# A minibinder against a DUF6876 protein

The starting design is a 64-residue minibinder that lays its second strand along a strand of its target, a DUF6876 domain-containing protein from Chroococcidiopsis. All structures and shifts in binding described here come from computer predictions, not measurements.

Starting design: SLLLEAKIYFDPKIGGWWAVLEYKREGREVILFLDAKSKKEAERLAEEVKKKVKVKRYEIIEVN

Target: MNDCQTTELTRELLAQFRGTTLFYPHPSQHFLCTEGVCYLVEKSSAQWLLDAIASYQPFLRKDPYLRHCQHWQLTVDIDRSAKLMCAKGFINAAVVEKIERTDFPLSELELYLVDGILQLSTEYCCT

Here is the predicted structure of the unmutated complex.
Amino acid sequence: MNDCQTTELTRELLAQFRGTTLFYPHPSQHFLCTEGVCYLVEKSSAQWLLDAIASYQPFLRKDPYLRHCQHWQLTVDIDRSAKLMCAKGFINAAVVEKIERTDFPLSELELYLVDGILQLSTEYCCT
Amino acid sequence: SLLLEAKIYFDPKIGGWWAVLEYKREGREVILFLDAKSKKEAERLAEEVKKKVKVKRYEIIEVN
Repeated sequence: MNDCQTTELTRELLAQFRGTTLFYPHPSQHFLCTEGVCYLVEKSSAQWLLDAIASYQPFLRKDPYLRHCQHWQLTVDIDRSAKLMCAKGFINAAVVEKIERTDFPLSELELYLVDGILQLSTEYCCT
Repeated sequence: SLLLEAKIYFDPKIGGWWAVLEYKREGREVILFLDAKSKKEAERLAEEVKKKVKVKRYEIIEVN
């Protein structure tokens, strides 16, 4: 037990979130967030990530599939540069955002936006 | 100022058109890949992005 009470975000902590019936609106009104996503934002100061995802929604929802289901991936390189990508099919992307620098604590994060609900990969139910 | 580049082209692999838009803001480079069923619709999508991103200058480059 130490003087620092701040818990760093880890994949193990995120994995505790397996889905929920409690949802919280994003200020843009484009989607709701799960408890897991809210935890992620608080622990990693990642409101910018949600805001970025929200900013693309007016363009993405014109595609019938992306209106229904979006797969988002954030990857962070050793030099602290990052790439935010929204998948389009199996091999293409709908959005590629190259980020010059970020303090995001994980090297990789996946989020799913399904029927207006943004959720962690561990909360996504595909069966 | 932000620089927006829009490339509009037909893709035979999907049988449709792309509007591929590239712009920069606040330390970020964004590329959007918006598909459409016609060239006219692809051009409309590019104009819509221009308005919503509020870029001051942009150039549309037609590619085949």

Binder residues Glu29, Ile31 and Phe33 make backbone hydrogen bonds with the target's Lys98, Val96 and Ala94, respectively. Alongside, the binder's Leu32, Leu34, Val49 and Lys52 gather around Phe59 on a target helix. Each variant changes the template, meaning the best binder design so far.

## The paired strand and its neighbors

The binder's loop residue Gly27 shares a backbone hydrogen bond with target Glu100, and Glu48, in its second helix, forms a salt bridge with target Lys62. Is a variant with aspartate in place of Gly27 and leucine in place of Glu48 a poorer binder than the template?

Yes, it is predicted to be poorer, and the template stays. No reliable pose emerges. The loop may need glycine's flexibility, and leucine cannot form a salt bridge, so either change could be responsible.

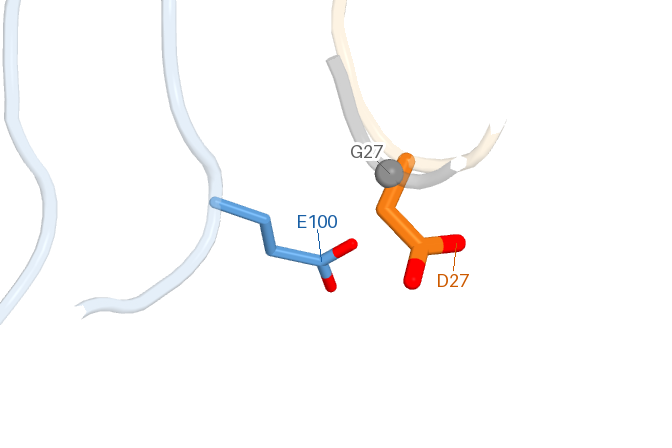
Aspartate (orange) in place of Gly27 (gray), with target Glu100 in blue. Dashes in these pictures mark polar contacts in a single prediction; the text follows the consensus of the predictions, so the two can differ.

Phe10, in a binder loop, has no lasting target contact, while Glu29 pairs with the backbone of target Lys98. What do arginine in place of Phe10 and valine in place of Glu29 do to binding?

They strengthen predicted binding, and both enter the template. Arg10 finds no steady partner and Val29 keeps the same bond, so the contacts offer no explanation. Valine's preference for strands may help, though neither change is tested alone.

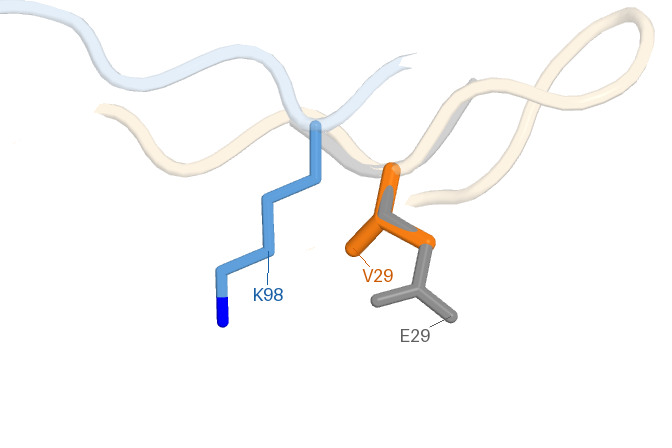
Valine in place of Glu29, with target Lys98.

Phe33 pairs with target Ala94 and rests against the target's Ala93, Ala94 and Val96. If we put valine in place of Phe33 and arginine in place of Glu48, the starting partner of target Lys62, would binding suffer?

Yes, predicted binding suffers badly, and neither change is kept. The variant has no dependable placement. Valine may cover too little of the target strand, arginine may repel the target's lysine, or both.

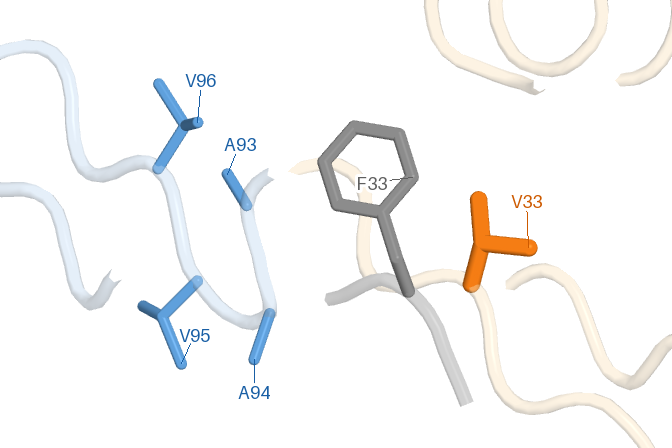
Valine in place of Phe33, laid onto the earlier pose, with target Ala93, Ala94, Val95 and Val96.

## The second helix and the strand beside it

Lys52, in the binder's second helix, leans on target Phe59. Can you tell whether arginine in place of Lys52 makes a weaker binder?

Not weaker, just about equivalent in the prediction, so lysine stays. Arginine touches the target's Pro58 as well as Phe59, and binder Arg44 no longer sits near the like charge of target Lys62. One long, positive side chain seems to stand in for another.

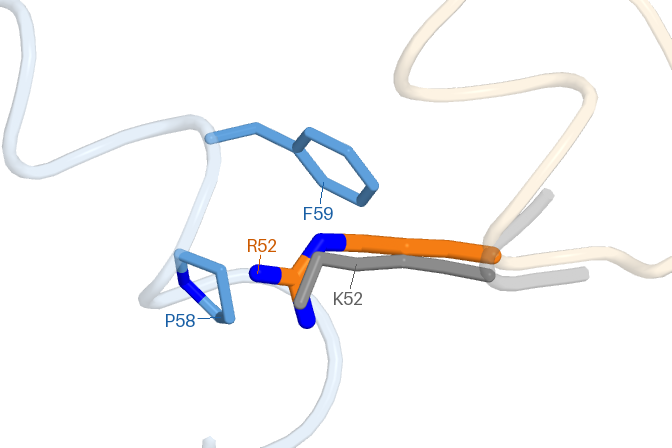
Arginine in place of Lys52, with target Pro58 and Phe59.

With methionine in place of Lys52, at that same contact with target Phe59, is binding tightened or loosened?

Greatly loosened, by the look of the prediction, and the change is dropped. No clear pose remains. Methionine is long but uncharged, and arginine is tolerated, which suggests that charge or polarity matters here.

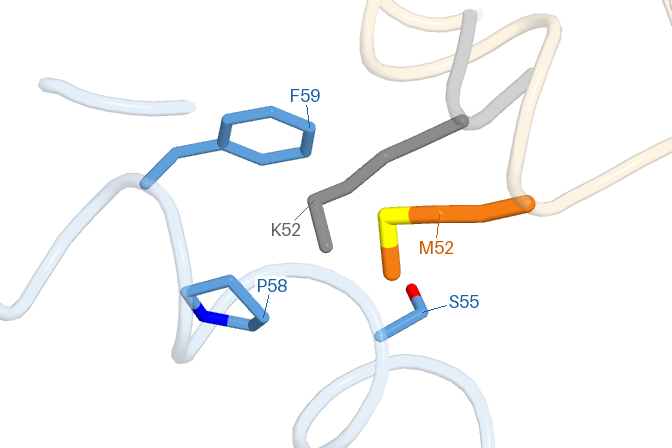
Methionine in place of Lys52, with target Ser55, Pro58 and Phe59.

Lys50 sits in the same helix without a regular target partner. Is the variant with leucine in place of Lys50 a poorer binder?

No, it is predicted to be better, and it becomes the template. Leu50 has no steady contact either, and binder Phe33 stops packing against target Val96, so contacts do not explain the gain. Leucine may stabilize the binder's own fold.

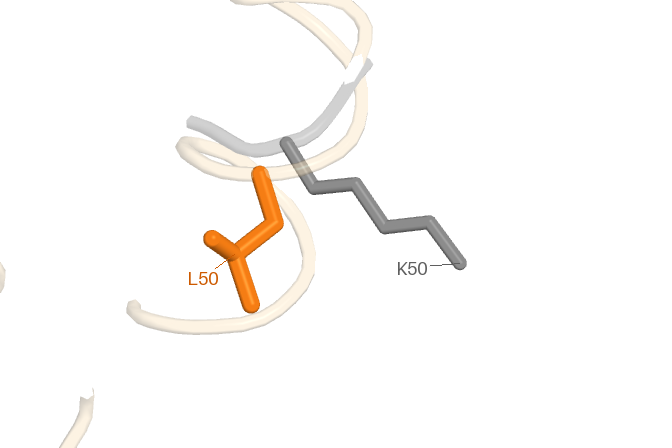
Leucine in place of Lys50, with no target residue close enough to draw.

Back on the strand, Val29 meets target Lys98 through its backbone. What does alanine in place of Val29 do to binding?

It sharply weakens predicted binding, so valine stays. The binder can no longer be placed with confidence. Alanine could make the same backbone bond, but may be too small to support the strand as valine or the original glutamate does.

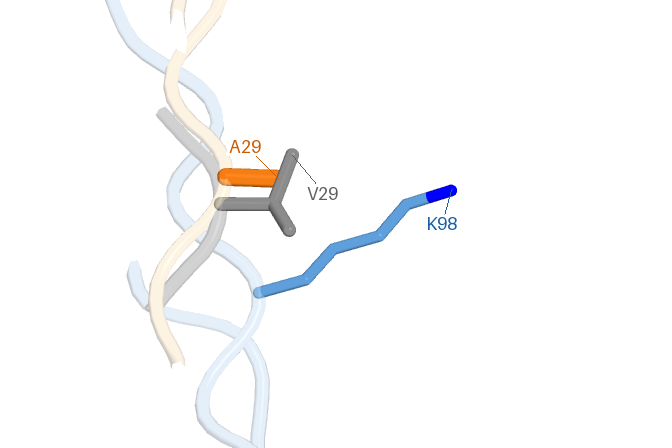
Alanine in place of Val29, with target Lys98.

Asp35, on the binder's second strand, forms a salt bridge with target Lys88 but lies near the like charge of target Asp63. Val49, on the helix, touches target Phe59. If we put alanine in place of Asp35 and leucine in place of Val49, would binding suffer?

Yes, modelled binding suffers heavily, and the template stands. With no trustworthy pose, we can only suppose that losing the bridge outweighs relieving the repulsion, or that leucine crowds the target's ring.

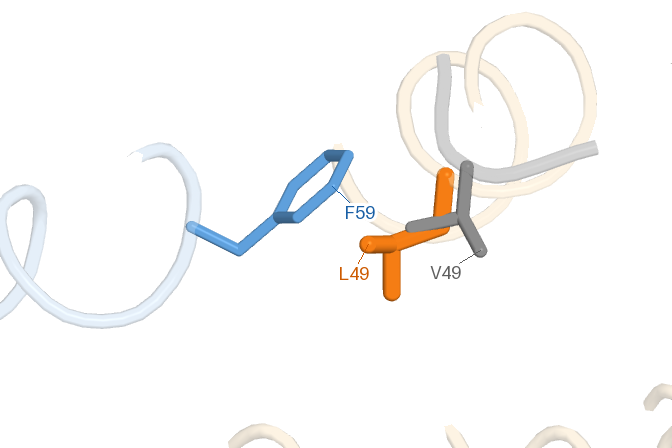
Leucine in place of Val49, with target Phe59.

## Around the target's Glu97 and Lys98

Ile8, in the binder's first helix, makes no sustained target contact. I wonder whether you can tell me: does arginine in place of Ile8 make a weaker binder?

Not weaker; far stronger, in fact, as predicted, and Arg8 joins the template. Arg8 itself lies near the like charge of target Lys98. However, binder Glu5 now forms a salt bridge with that lysine, while binder Tyr9 bonds to the backbone of target Ala93 and rests on target Val96. The binder's Trp18, Gly27 and Leu32 lose their respective contacts with the target's Lys88, Glu100 and Tyr56. The gain probably comes from a shift that engages the first helix.

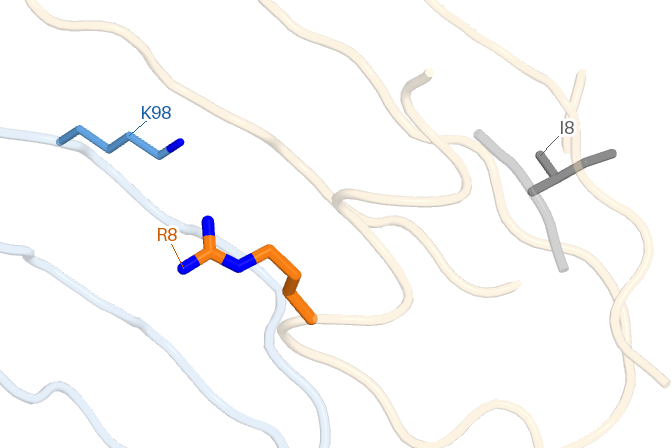
Arginine in place of Ile8, with target Lys98 and the old binder laid onto the new pose.

Arg28, on the binder's second strand, lies against target Glu97 in a salt bridge, and Leu45, on its second helix, touches target Lys62. With methionine in place of Arg28 and aspartate in place of Leu45, is binding tightened or loosened?

Seemingly neither, in the model, and the template is unchanged. Met28 packs against the target's Glu97 and Ile99, while Asp45 keeps the contact with target Lys62 and adds a salt bridge. The bridge gained may offset the bridge lost.

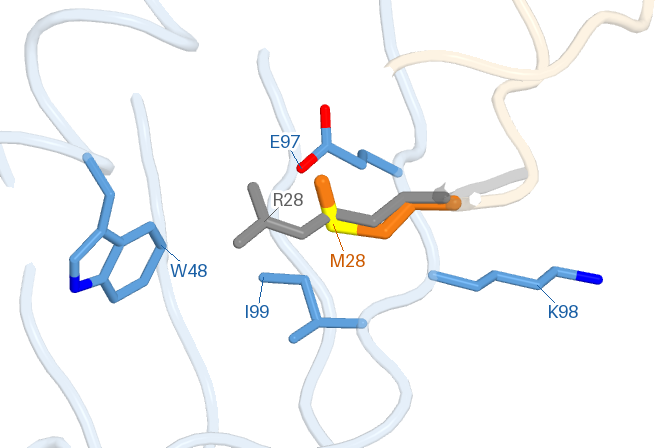
Methionine in place of Arg28, with target Trp48, Glu97, Lys98 and Ile99.

Arg8 still sits near the positive charge of target Lys98. Is the variant with glutamine in place of Arg8 a poorer binder?

No, it is computed to be about equivalent, and arginine stays. Glutamine has no steady target contact. The earlier gain therefore seems to owe more to replacing isoleucine with a polar, helix-friendly residue than to positive charge.

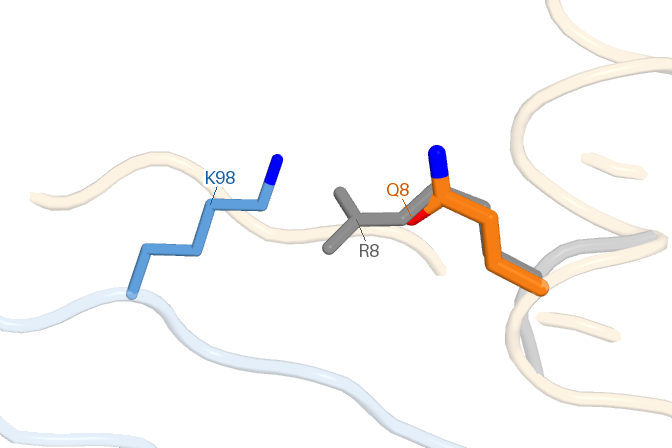
Glutamine in place of Arg8, with target Lys98.

Return to Val29 and its backbone bond with target Lys98. What does tryptophan in place of Val29 do to binding?

Nothing notable; predicted binding holds steady, and valine is retained. The backbone bond survives, and binder Glu48 regains its salt bridge with target Lys62. This position apparently tolerates added bulk much better than trimming.

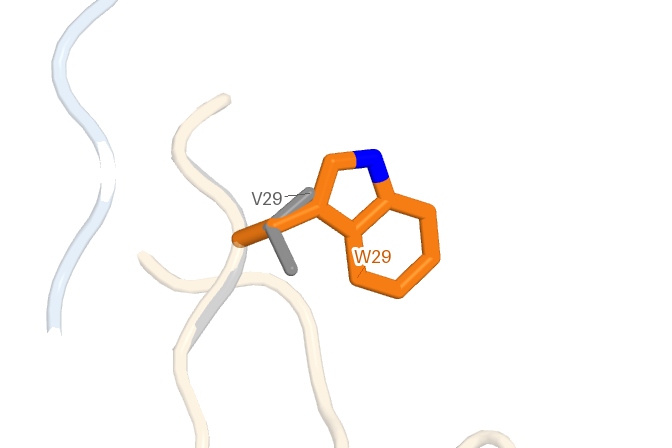
Tryptophan in place of Val29, with no target residue close enough to draw.

## Facing the target's Tyr56 and Asn92

Tyr23, on the binder's first strand, only grazes the target's Tyr56 and Phe59. If we put lysine in place of Tyr23, would binding suffer?

Yes, predicted binding suffers greatly, and tyrosine stays. Lys23 makes no lasting contact, and the binder's Arg25, Leu45 and Lys52 lose their respective links to the target's Glu97, Lys62 and Phe59. Contacts gained by binder Tyr9, Gly27 and Leu32 evidently do not compensate. The ring may brace the binder's face from within.

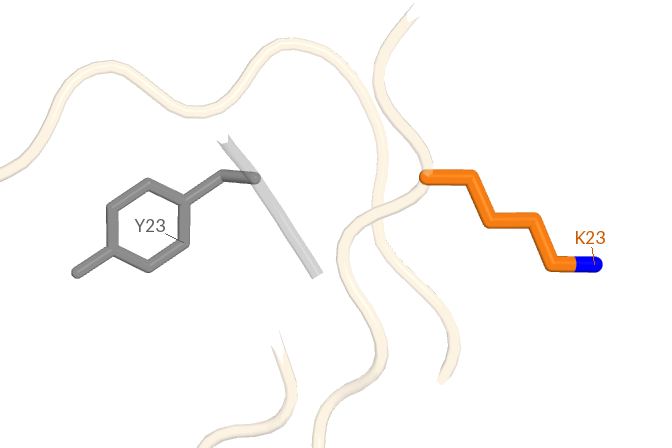
Lysine in place of Tyr23, with the old binder laid onto the new pose and no target residue close enough to draw.

Might you tell me whether proline in place of Tyr23, at that same glancing contact, makes a weaker binder?

Yes, a much weaker one by prediction, and it is set aside. No convincing pose is found. Proline also removes the aromatic ring, and its lack of a backbone amide hydrogen probably disrupts the sheet.

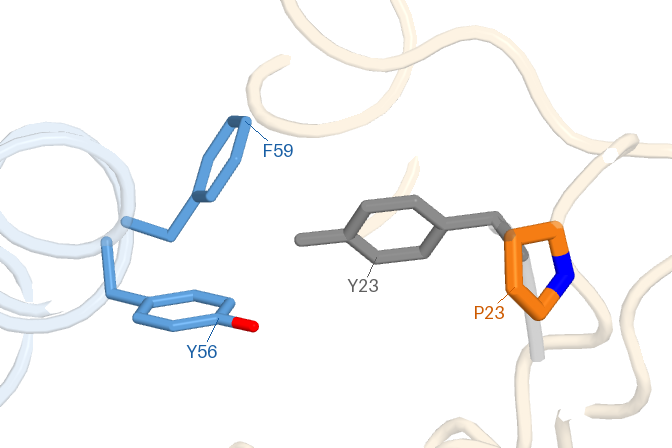
Proline in place of Tyr23, laid onto the earlier pose, with target Tyr56 and Phe59.

In the template, Arg10 now rests on target Asn92 and bonds to the backbone of target Ala93. Arg25, on the first strand, touches target Ala52 and forms a salt bridge with target Glu97. With glutamate in place of Arg10 and lysine in place of Arg25, is binding tightened or loosened?

Much loosened, according to the model, so both arginines stay. Glu10 merely brushes target Ile91, and Lys25 keeps the bridge but loses target Ala52. Binder Tyr9 trades its backbone bond with target Ala93 for packing, while binder Gly27 and Leu32 recover earlier contacts. A loosened loop is a plausible cause, but the two changes cannot be separated.

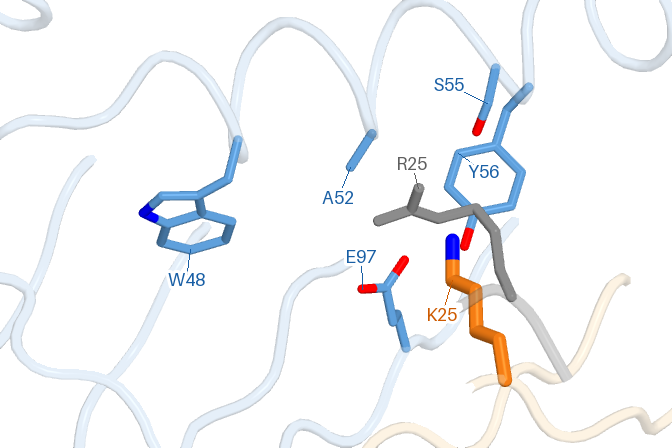
Lysine in place of Arg25, with target Trp48, Ala52, Ser55, Tyr56 and Glu97.

Leu32, on the paired strand, lies against target Phe59. Is the variant with isoleucine in place of Leu32 a poorer binder?

No, it is expected to bind about equally, and leucine stays. Isoleucine reaches the target's Tyr56 as well as Phe59, and binder Gly27 regains its bond with target Glu100. Either hydrophobic shape seems to fit.

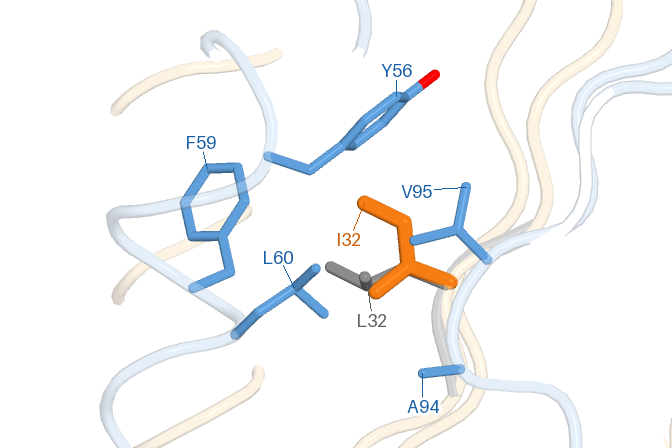
Isoleucine in place of Leu32, with target Tyr56, Phe59, Leu60, Ala94 and Val95.

## The whole interface

The best design has arginine in place of both Ile8 and Phe10, valine in place of Glu29 and leucine in place of Lys50. It is predicted to bind far better than the starting design, with a confidently modelled interface.

Final design: SLLLEAKRYRDPKIGGWWAVLEYKREGRVVILFLDAKSKKEAERLAEEVLKKVKVKRYEIIEVN

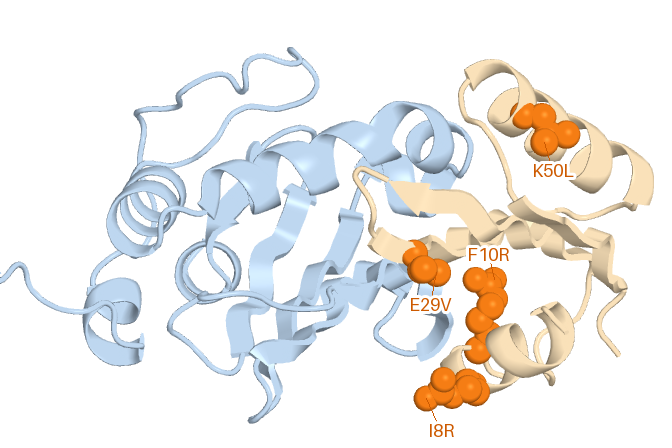
The final complex, with the target pale blue, the binder pale orange and the changed side chains as orange spheres.

What, then, does this target want? The predictions favor a binder strand paired through positions 29, 31 and 33, with valine or tryptophan at 29 and probably phenylalanine at 33. Around target Phe59, they favor leucine or isoleucine at binder position 32, lysine or arginine at 52, and possibly valine at 49. They also favor a polar residue at 8, which appears to bring binder Glu5, Tyr9 and Arg10 onto the target, and they favor binder Tyr23 and Leu50 despite little or no direct contact.

The predictions argue against alanine at 29, methionine at 52, and lysine or proline at 23. More tentatively, since the evidence comes from paired changes, they favor leaving the binder's Arg10, Arg25, Gly27, Asp35 and Glu48 alone, which preserves charged partners for the target's Glu97 and Lys88.